The target was the ricin B-related lectin from Cordyceps.

Target sequence: MTFPDGEFLIRNRASGRCLDVAYMSTEAGGSVIAWEAKSDDEDASNQRWRFEDGQLINCHSGLALCFNQIEGESGATQEERNGSDGQIFEYSDGIIRLASHPEFVVGEWEGDVKIAHDDESDPARRWEC

Starting minibinder sequence: HRKFNIKPTEKEMEEYVEYFKRQVEKVMKKYGLSREEAVEKLMARVEFKQSDEFARRLRRLVQ

Modelled complex:
């Protein structure tokens, strides 16, 4: 299964938290974290994403999910869309991978969103879209 | 519950203050509250989840 069409939440299988642009930031370099889903009566646009040209685009900022260093423990930011390897993702079987570096999958631990090598036993490295 | 401890930049703080003010207006209308009551309602969530420093700063900026 690929990423959905349109706008969607990206919810962690272990925690239930979703990918969230901290502070409603519109700034490049702003932190992308995992946070509890907002209620229906909140502006949740910073927690909604769309998939375009291999990139995950935040619906509030228009910026791309990015890992600026392609190494384990690298944290998530949002950045200007530039098509770098750290901005191009694939989704299959609950796994979000860097398309050109598929040994790295996205996970979340205690709200910190990072890339790491996969571990099939760890639901923190699995996402529902 | 863990408190969020990533510091905003100055521009992020300005943007969050404007976002917070819009949420205050929505809460005032939804619950029929005064501005002060709506601020206190929303600040309870901030004080639960955010650092004390961030919460104090936000409270000053939305006065």
């Amino acid at each position: 299964m690929t990423f959905p069409d349109g706008e969607f939440l990206i919810r962690n299988r272990a925690s239930g938290r979703c990918l969230d642009v901290a502070y409603m930031s519109t700034e490049a370099g702003g932190s992308v974290i995992a946070w509890e889903a907002k209620s229906d009566d909140e502006d949740a646009s910073n927690q909604r994403w769309r998939f375009e040209d291999g990139q995950l685009i935040n619906c509030h900022s228009g910026l791309a999910l990015c890992f600026n260093q392609i190494e384990g423990e690298s944290g998530a930011t949002q950045e200007e869309r530039n098509g770098s390897d750290g901005q191009i993702f694939e989704y299959s079987d609950g796994i979000i991978r860097l398309a050109s570096h598929p040994e790295f999958v996205v996970g979340e631990w205690e709200g910190d969103v990072k890339i790491a090598h996969d571990d099939e036993s760890d639901p923190a490295r699995r996402w529902e879209c | 519950h863990r408190k969020f401890n990533i510091k905003p930049t100055e521009k992020e703080m300005e943007e969050y203050v404007e976002y917070f003010k819009r949420q205050v207006e929505k809460v005032m209308k939804k619950y029929g509250l005064s501005r002060e009551e709506a601020v206190e309602k929303l600040m309870a969530r901030v004080e639960f989840k955010q650092s004390d420093e961030f919460a104090r700063r936000l409270r000053r900026l939305v006065q």

All structures and binding outcomes here came from computational prediction, and none was measured.

## Variant 1: position 16

The first change was Y to H at position 16, where the binder's first helix rested against target Y23. The variant was expected to be a weaker binder than the starting design, which remained the running best. It could not be placed reliably on the target, so no contacts were available to explain the decline.

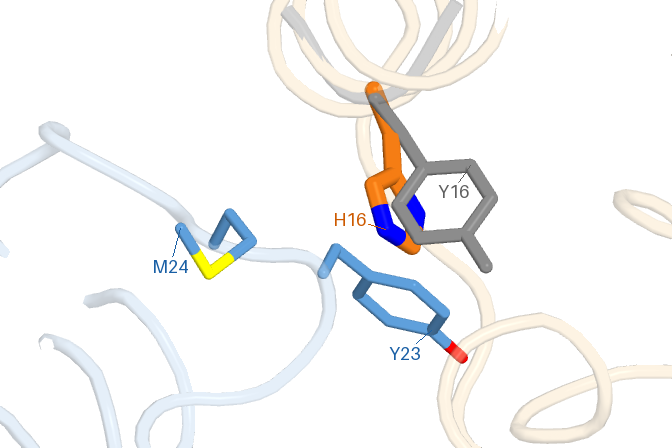
Y to H at position 16 near target Y23 and M24, with the old side chain gray, the new one orange and target residues blue. Throughout, dashed lines are the polar contacts of just the one model drawn; the text goes by what most predictions agree on, which may be fewer bonds.

## Variant 2: position 50

Binder loop residue Q50 only grazed target Y23 and W35, and the change was Q to F at position 50. Stronger binding was predicted, making this the running best. F50 settled against target Y23, probably because a nonpolar ring covered that aromatic surface better than an amide.

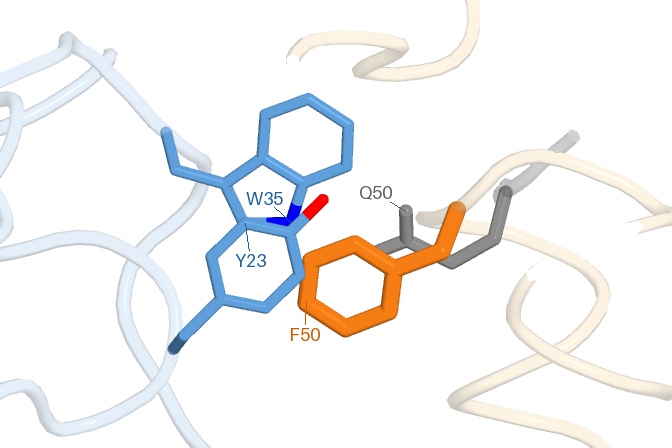
Q to F at position 50, with target Y23 and W35.

## Variant 3: positions 4 and 8

This variant paired F to N at position 4 with P to N at position 8, both in the binder's opening loop. F4 had lain against target A22, Y23, I33 and W35, and P8 against Y23. The result was expected to be a much weaker binder and was dropped. N4 retained only target W35, while N8 still met Y23. Lost nonpolar coverage was a plausible cause, though removing proline may also have loosened the loop.

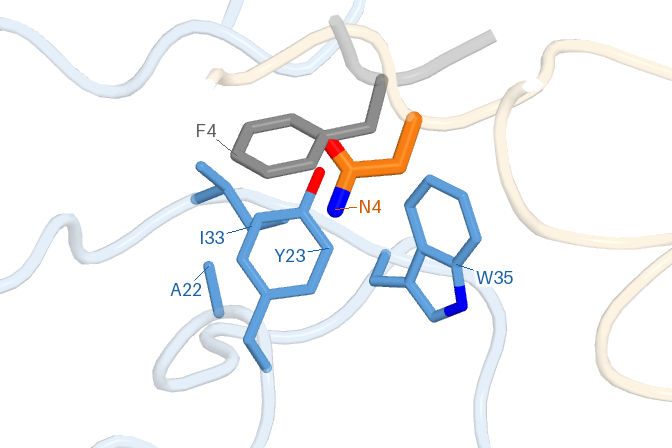
F to N at position 4, with target A22, Y23, I33 and W35.

## Variant 4: position 16

The change Y to S at position 16 removed the ring that leaned on target Y23. Predicted binding was about level with the running best, which stayed in place. S16 hydrogen-bonded to the backbone of target Y23, and binder R2 and R22 gained salt bridges to target D112 and D43. These may have offset the missing ring, though why serine was tolerated and histidine was not remained unclear.

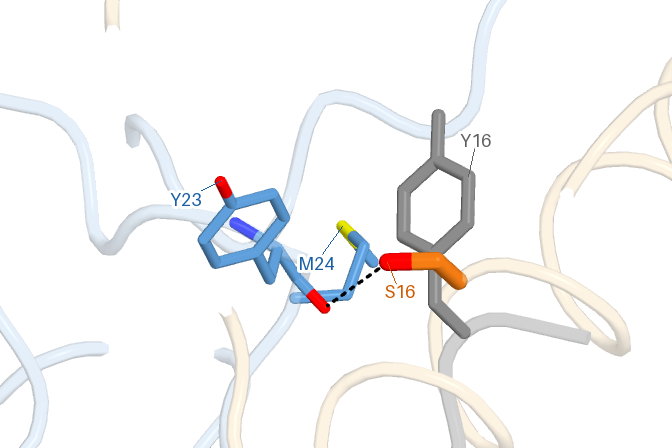
Y to S at position 16, with target Y23 and M24.

## Variant 5: positions 1 and 15

The changes were H to Q at position 1 and E to N at position 15. H1 had no lasting target contact, while E15, in the first helix, hydrogen-bonded to target T26 and its backbone. Together they gave an expected stronger binder and the next running best. Q1 touched target R17, N15 kept a hydrogen bond to T26, and binder R2 paired with target D112. Removing a negative charge near target E27 may have helped, but this variant could not separate the changes.

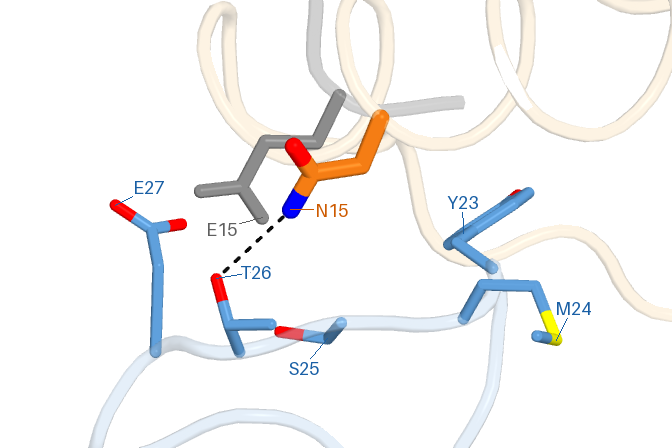
E to N at position 15, with target M24, S25, T26 and E27.

## Variant 6: positions 12 and 30

In the first helix, E to Y at position 12 accompanied K to A at position 30. E12 had nestled against target S25 and hydrogen-bonded to it, despite the like charge of E27 nearby. K30 had only brushed target D41. Binding was expected to be far weaker, and neither change was kept. No dependable binding arrangement emerged. A bulky ring might have fitted poorly beside target S25, but either change could have been responsible.

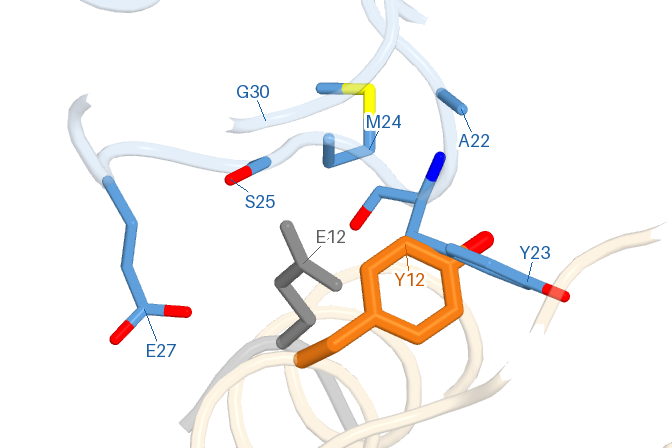
E to Y at position 12, overlaid on the earlier design's pose, with target Y23, S25 and E27.

## Variant 7: positions 16 and 54

This variant combined Y to F at position 16 with F to W at position 54. Y16 had touched target Y23 and M24, and F54, in the third helix, had touched Y23. A much weaker binder was predicted, leaving the running best unchanged. F16 preserved its neighbors, but W54 had no persistent target contact. That suggested the larger ring was a poor fit, although the missing hydroxyl at position 16 could also have mattered.

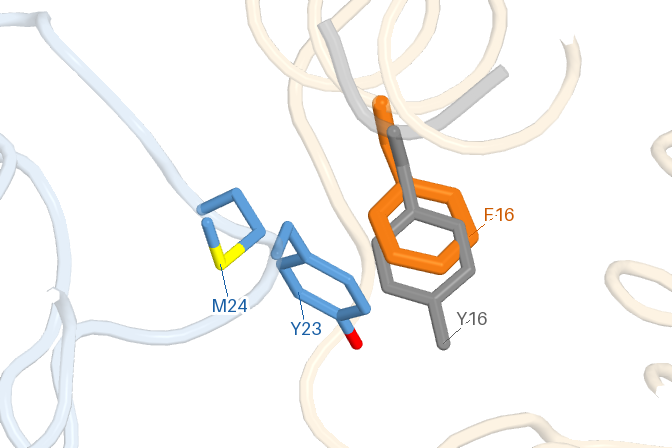
Y to F at position 16, with target Y23 and M24.

## Variant 8: positions 12 and 54

Next came E to S at position 12 and F to L at position 54, replacing residues that contacted target S25 and Y23, respectively. The pair was expected to weaken binding greatly and was set aside. The variant's placement was too uncertain to read contacts from. Both side chains had shrunk and might have fallen short of their partners.

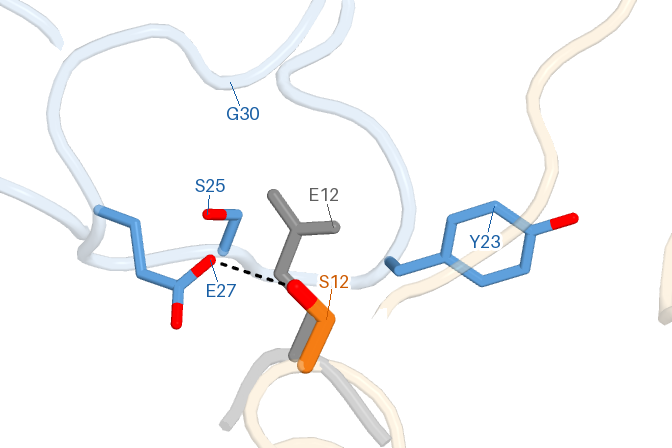
E to S at position 12, with target Y23, S25 and E27.

## Variant 9: positions 49 and 50

The changes were K to Y at position 49 and F to L at position 50. K49, in the second helix, had rested on target W35 and formed a salt bridge with E36, while F50 by now spanned target Y23 and W35. This was expected to be a far weaker binder than the running best and went no further. Y49 kept W35 without the salt bridge, L50 reached only Y23, and binder F4 slipped off target A22 and Y23. Poorer coverage of the aromatic patch may have contributed.

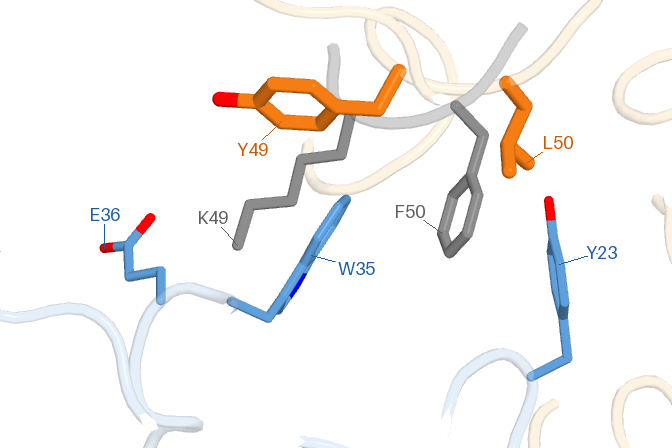
K to Y at position 49 and F to L at position 50, with target Y23, W35 and E36.

## Variant 10: position 49

The single change K to D at position 49 reversed the charge of the residue that touched target W35 and paired with E36. The variant was expected to be a stronger binder and became the running best. D49 stayed against W35, but the salt bridge disappeared, as did that between binder R45 and target E42. Farther away, binder N15 gained contact with target M24 and a hydrogen bond to its backbone. The binder may have seated differently, since the local contacts did not explain the gain.

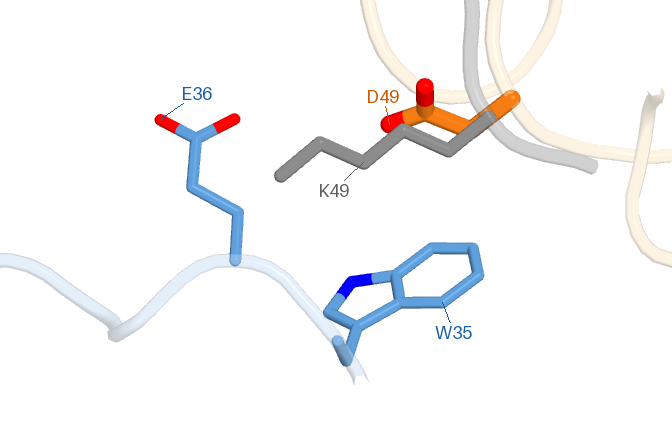
K to D at position 49, with target W35 and E36.

## Variant 11: positions 7 and 12

Here K to P at position 7 joined E to D at position 12. Loop residue K7 had skimmed target Y23, while E12 touched Y23 and S25 and hydrogen-bonded to S25. Predicted binding fell sharply, so both changes were discarded. P7 remained marginal, and D12 kept Y23 and the hydrogen bond but fitted less closely against S25. Binder T9 also lost its hydrogen bond to target E27. Either the shorter acid or the proline could have shifted the loop.

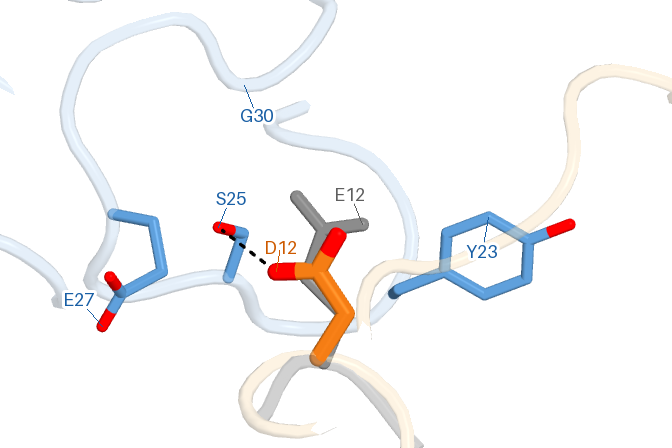
E to D at position 12, with target Y23, S25 and E27.

## Variant 12: positions 4 and 41

This variant carried F to L at position 4 and K to L at position 41. F4 had covered target A22, Y23, I33 and W35, whereas K41, in the second helix, had no regular target partner. Expected to be a stronger binder, it took over as the running best. L4 retained all but A22, suggesting that an aliphatic side chain sufficed on this nonpolar patch. L41 stayed clear of the target but might have stabilized the helix, so neither change could claim the gain.

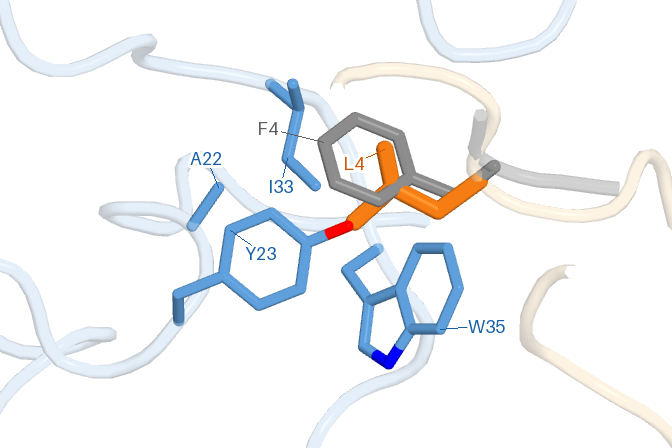
F to L at position 4, with target A22, Y23, I33 and W35.

## Variant 13: positions 15 and 26

The first helix received N to I at position 15 and K to R at position 26. N15 had touched target M24 and hydrogen-bonded to its backbone and to T26, while K26 bonded to the backbone of target D41. Expected binding was essentially unchanged, and the running best stood. I15 lay against M24 and T26 without hydrogen bonds. R26 kept its bond and added a salt bridge to D41 and contact with E42, so gains and losses may have canceled.

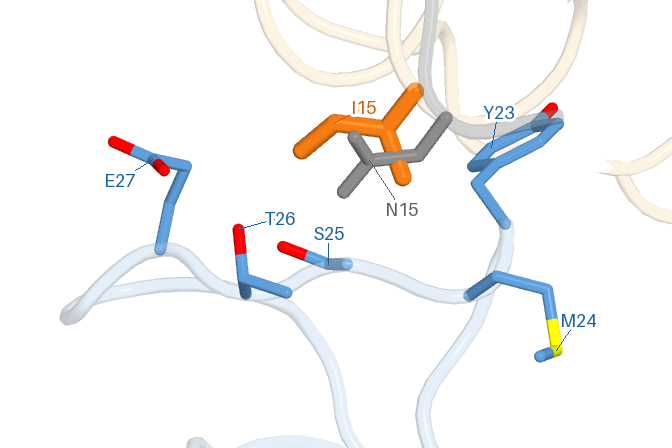
N to I at position 15, with target M24, S25 and T26.

## Variant 14: positions 11 and 54

The changes were K to N at position 11, where the first helix touched target E27, and F to D at position 54, beside target Y23. The prediction was for a much weaker binder, and it was not carried forward. N11 added a hydrogen bond to E27, but D54 lost hold of the target. Putting a charge in place of a ring was the likelier cause, though losing a positive charge near E27 may have added to it.

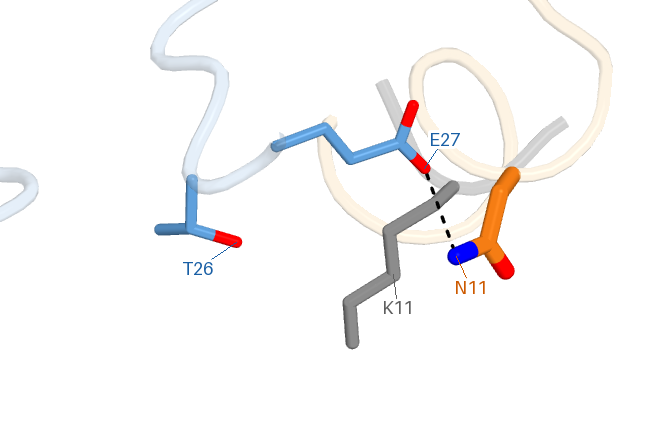
K to N at position 11, with target T26 and E27.

## Variant 15: positions 8 and 54

Binder P8 and F54 both leaned on target Y23, and the changes were P to S at position 8 and F to Q at position 54. The running best was retained, as this variant was expected to bind far more weakly. S8 still met Y23, but Q54 scarcely reached it and binder L4 lost it. The nonpolar enclosure around that ring had apparently loosened, through either change or both.

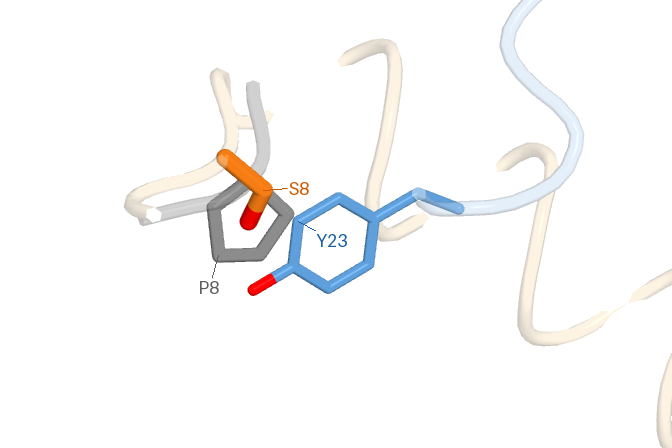
P to S at position 8, with target Y23.

## Variant 16: position 49

The change D to N at position 49 neutralized the side chain beside target W35 while keeping its size. It was expected to make a much weaker binder and was not adopted. N49 still touched W35, but binder N15 lost target M24, and binder R22 lost its salt bridge to target D43. The negative charge seemed to support the wider arrangement, though the contacts did not show how.

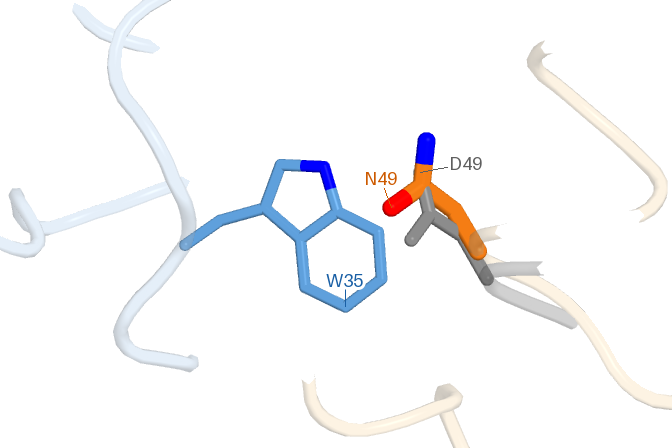
D to N at position 49, with target W35.

## Variant 17: position 15

The change N to E at position 15 replaced the amide that hydrogen-bonded to target T26 and the M24 backbone. A weaker binder was expected, so N15 stayed. E15 bonded to T26 and its backbone but lost M24. Given the tolerance of isoleucine in variant 13, an uncharged residue touching M24 probably suited this spot near target E27 better than an acid.

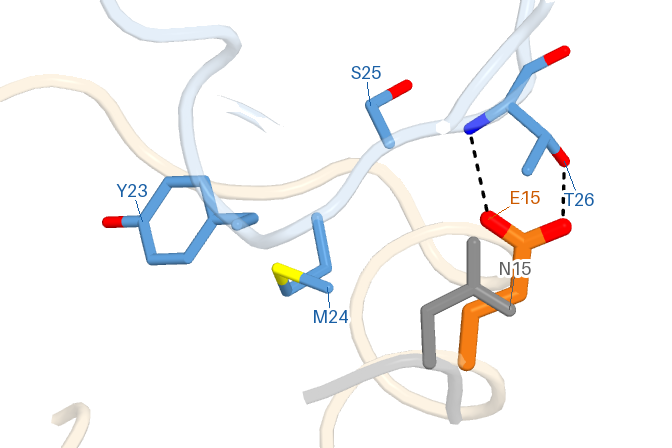
N to E at position 15, with target M24, S25 and T26.

## What the predictions favored

The best design overall was variant 12, carrying Q1, L4, N15, L41, D49 and F50. It was expected to be a far stronger binder than the starting design, and its interface was modelled with confidence.

Final sequence: QRKLNIKPTEKEMENYVEYFKRQVEKVMKKYGLSREEAVELLMARVEFDFSDEFARRLRRLVQ

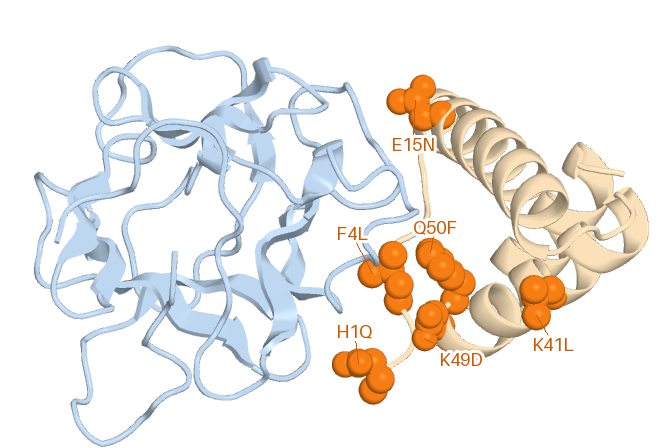
The final complex, with the target pale blue, the binder pale orange and side chains that differ from the start as orange spheres.

The predictions favored nonpolar side chains around target Y23, I33 and W35: leucine or phenylalanine at binder position 4, proline at 8, and phenylalanine at 50 and 54. The I6 backbone also hydrogen-bonded to target Y23. Along target M24 to E27, they favored glutamate at binder position 12 and an uncharged residue at 15, while 16 accepted tyrosine or serine. Beside target W35, binder position 49 did best with aspartate. At the edges, binder R2, R22 and K30 paired with target E110 and D112, D43, and D41, respectively, although extra salt bridges did not guarantee a predicted gain.

The clearest things to avoid were histidine at binder position 16, glutamate at 15 and asparagine at 49. Every variant that replaced binder P8, E12 or F54 was also predicted to bind much more weakly, but each carried a second change, so those warnings were less certain.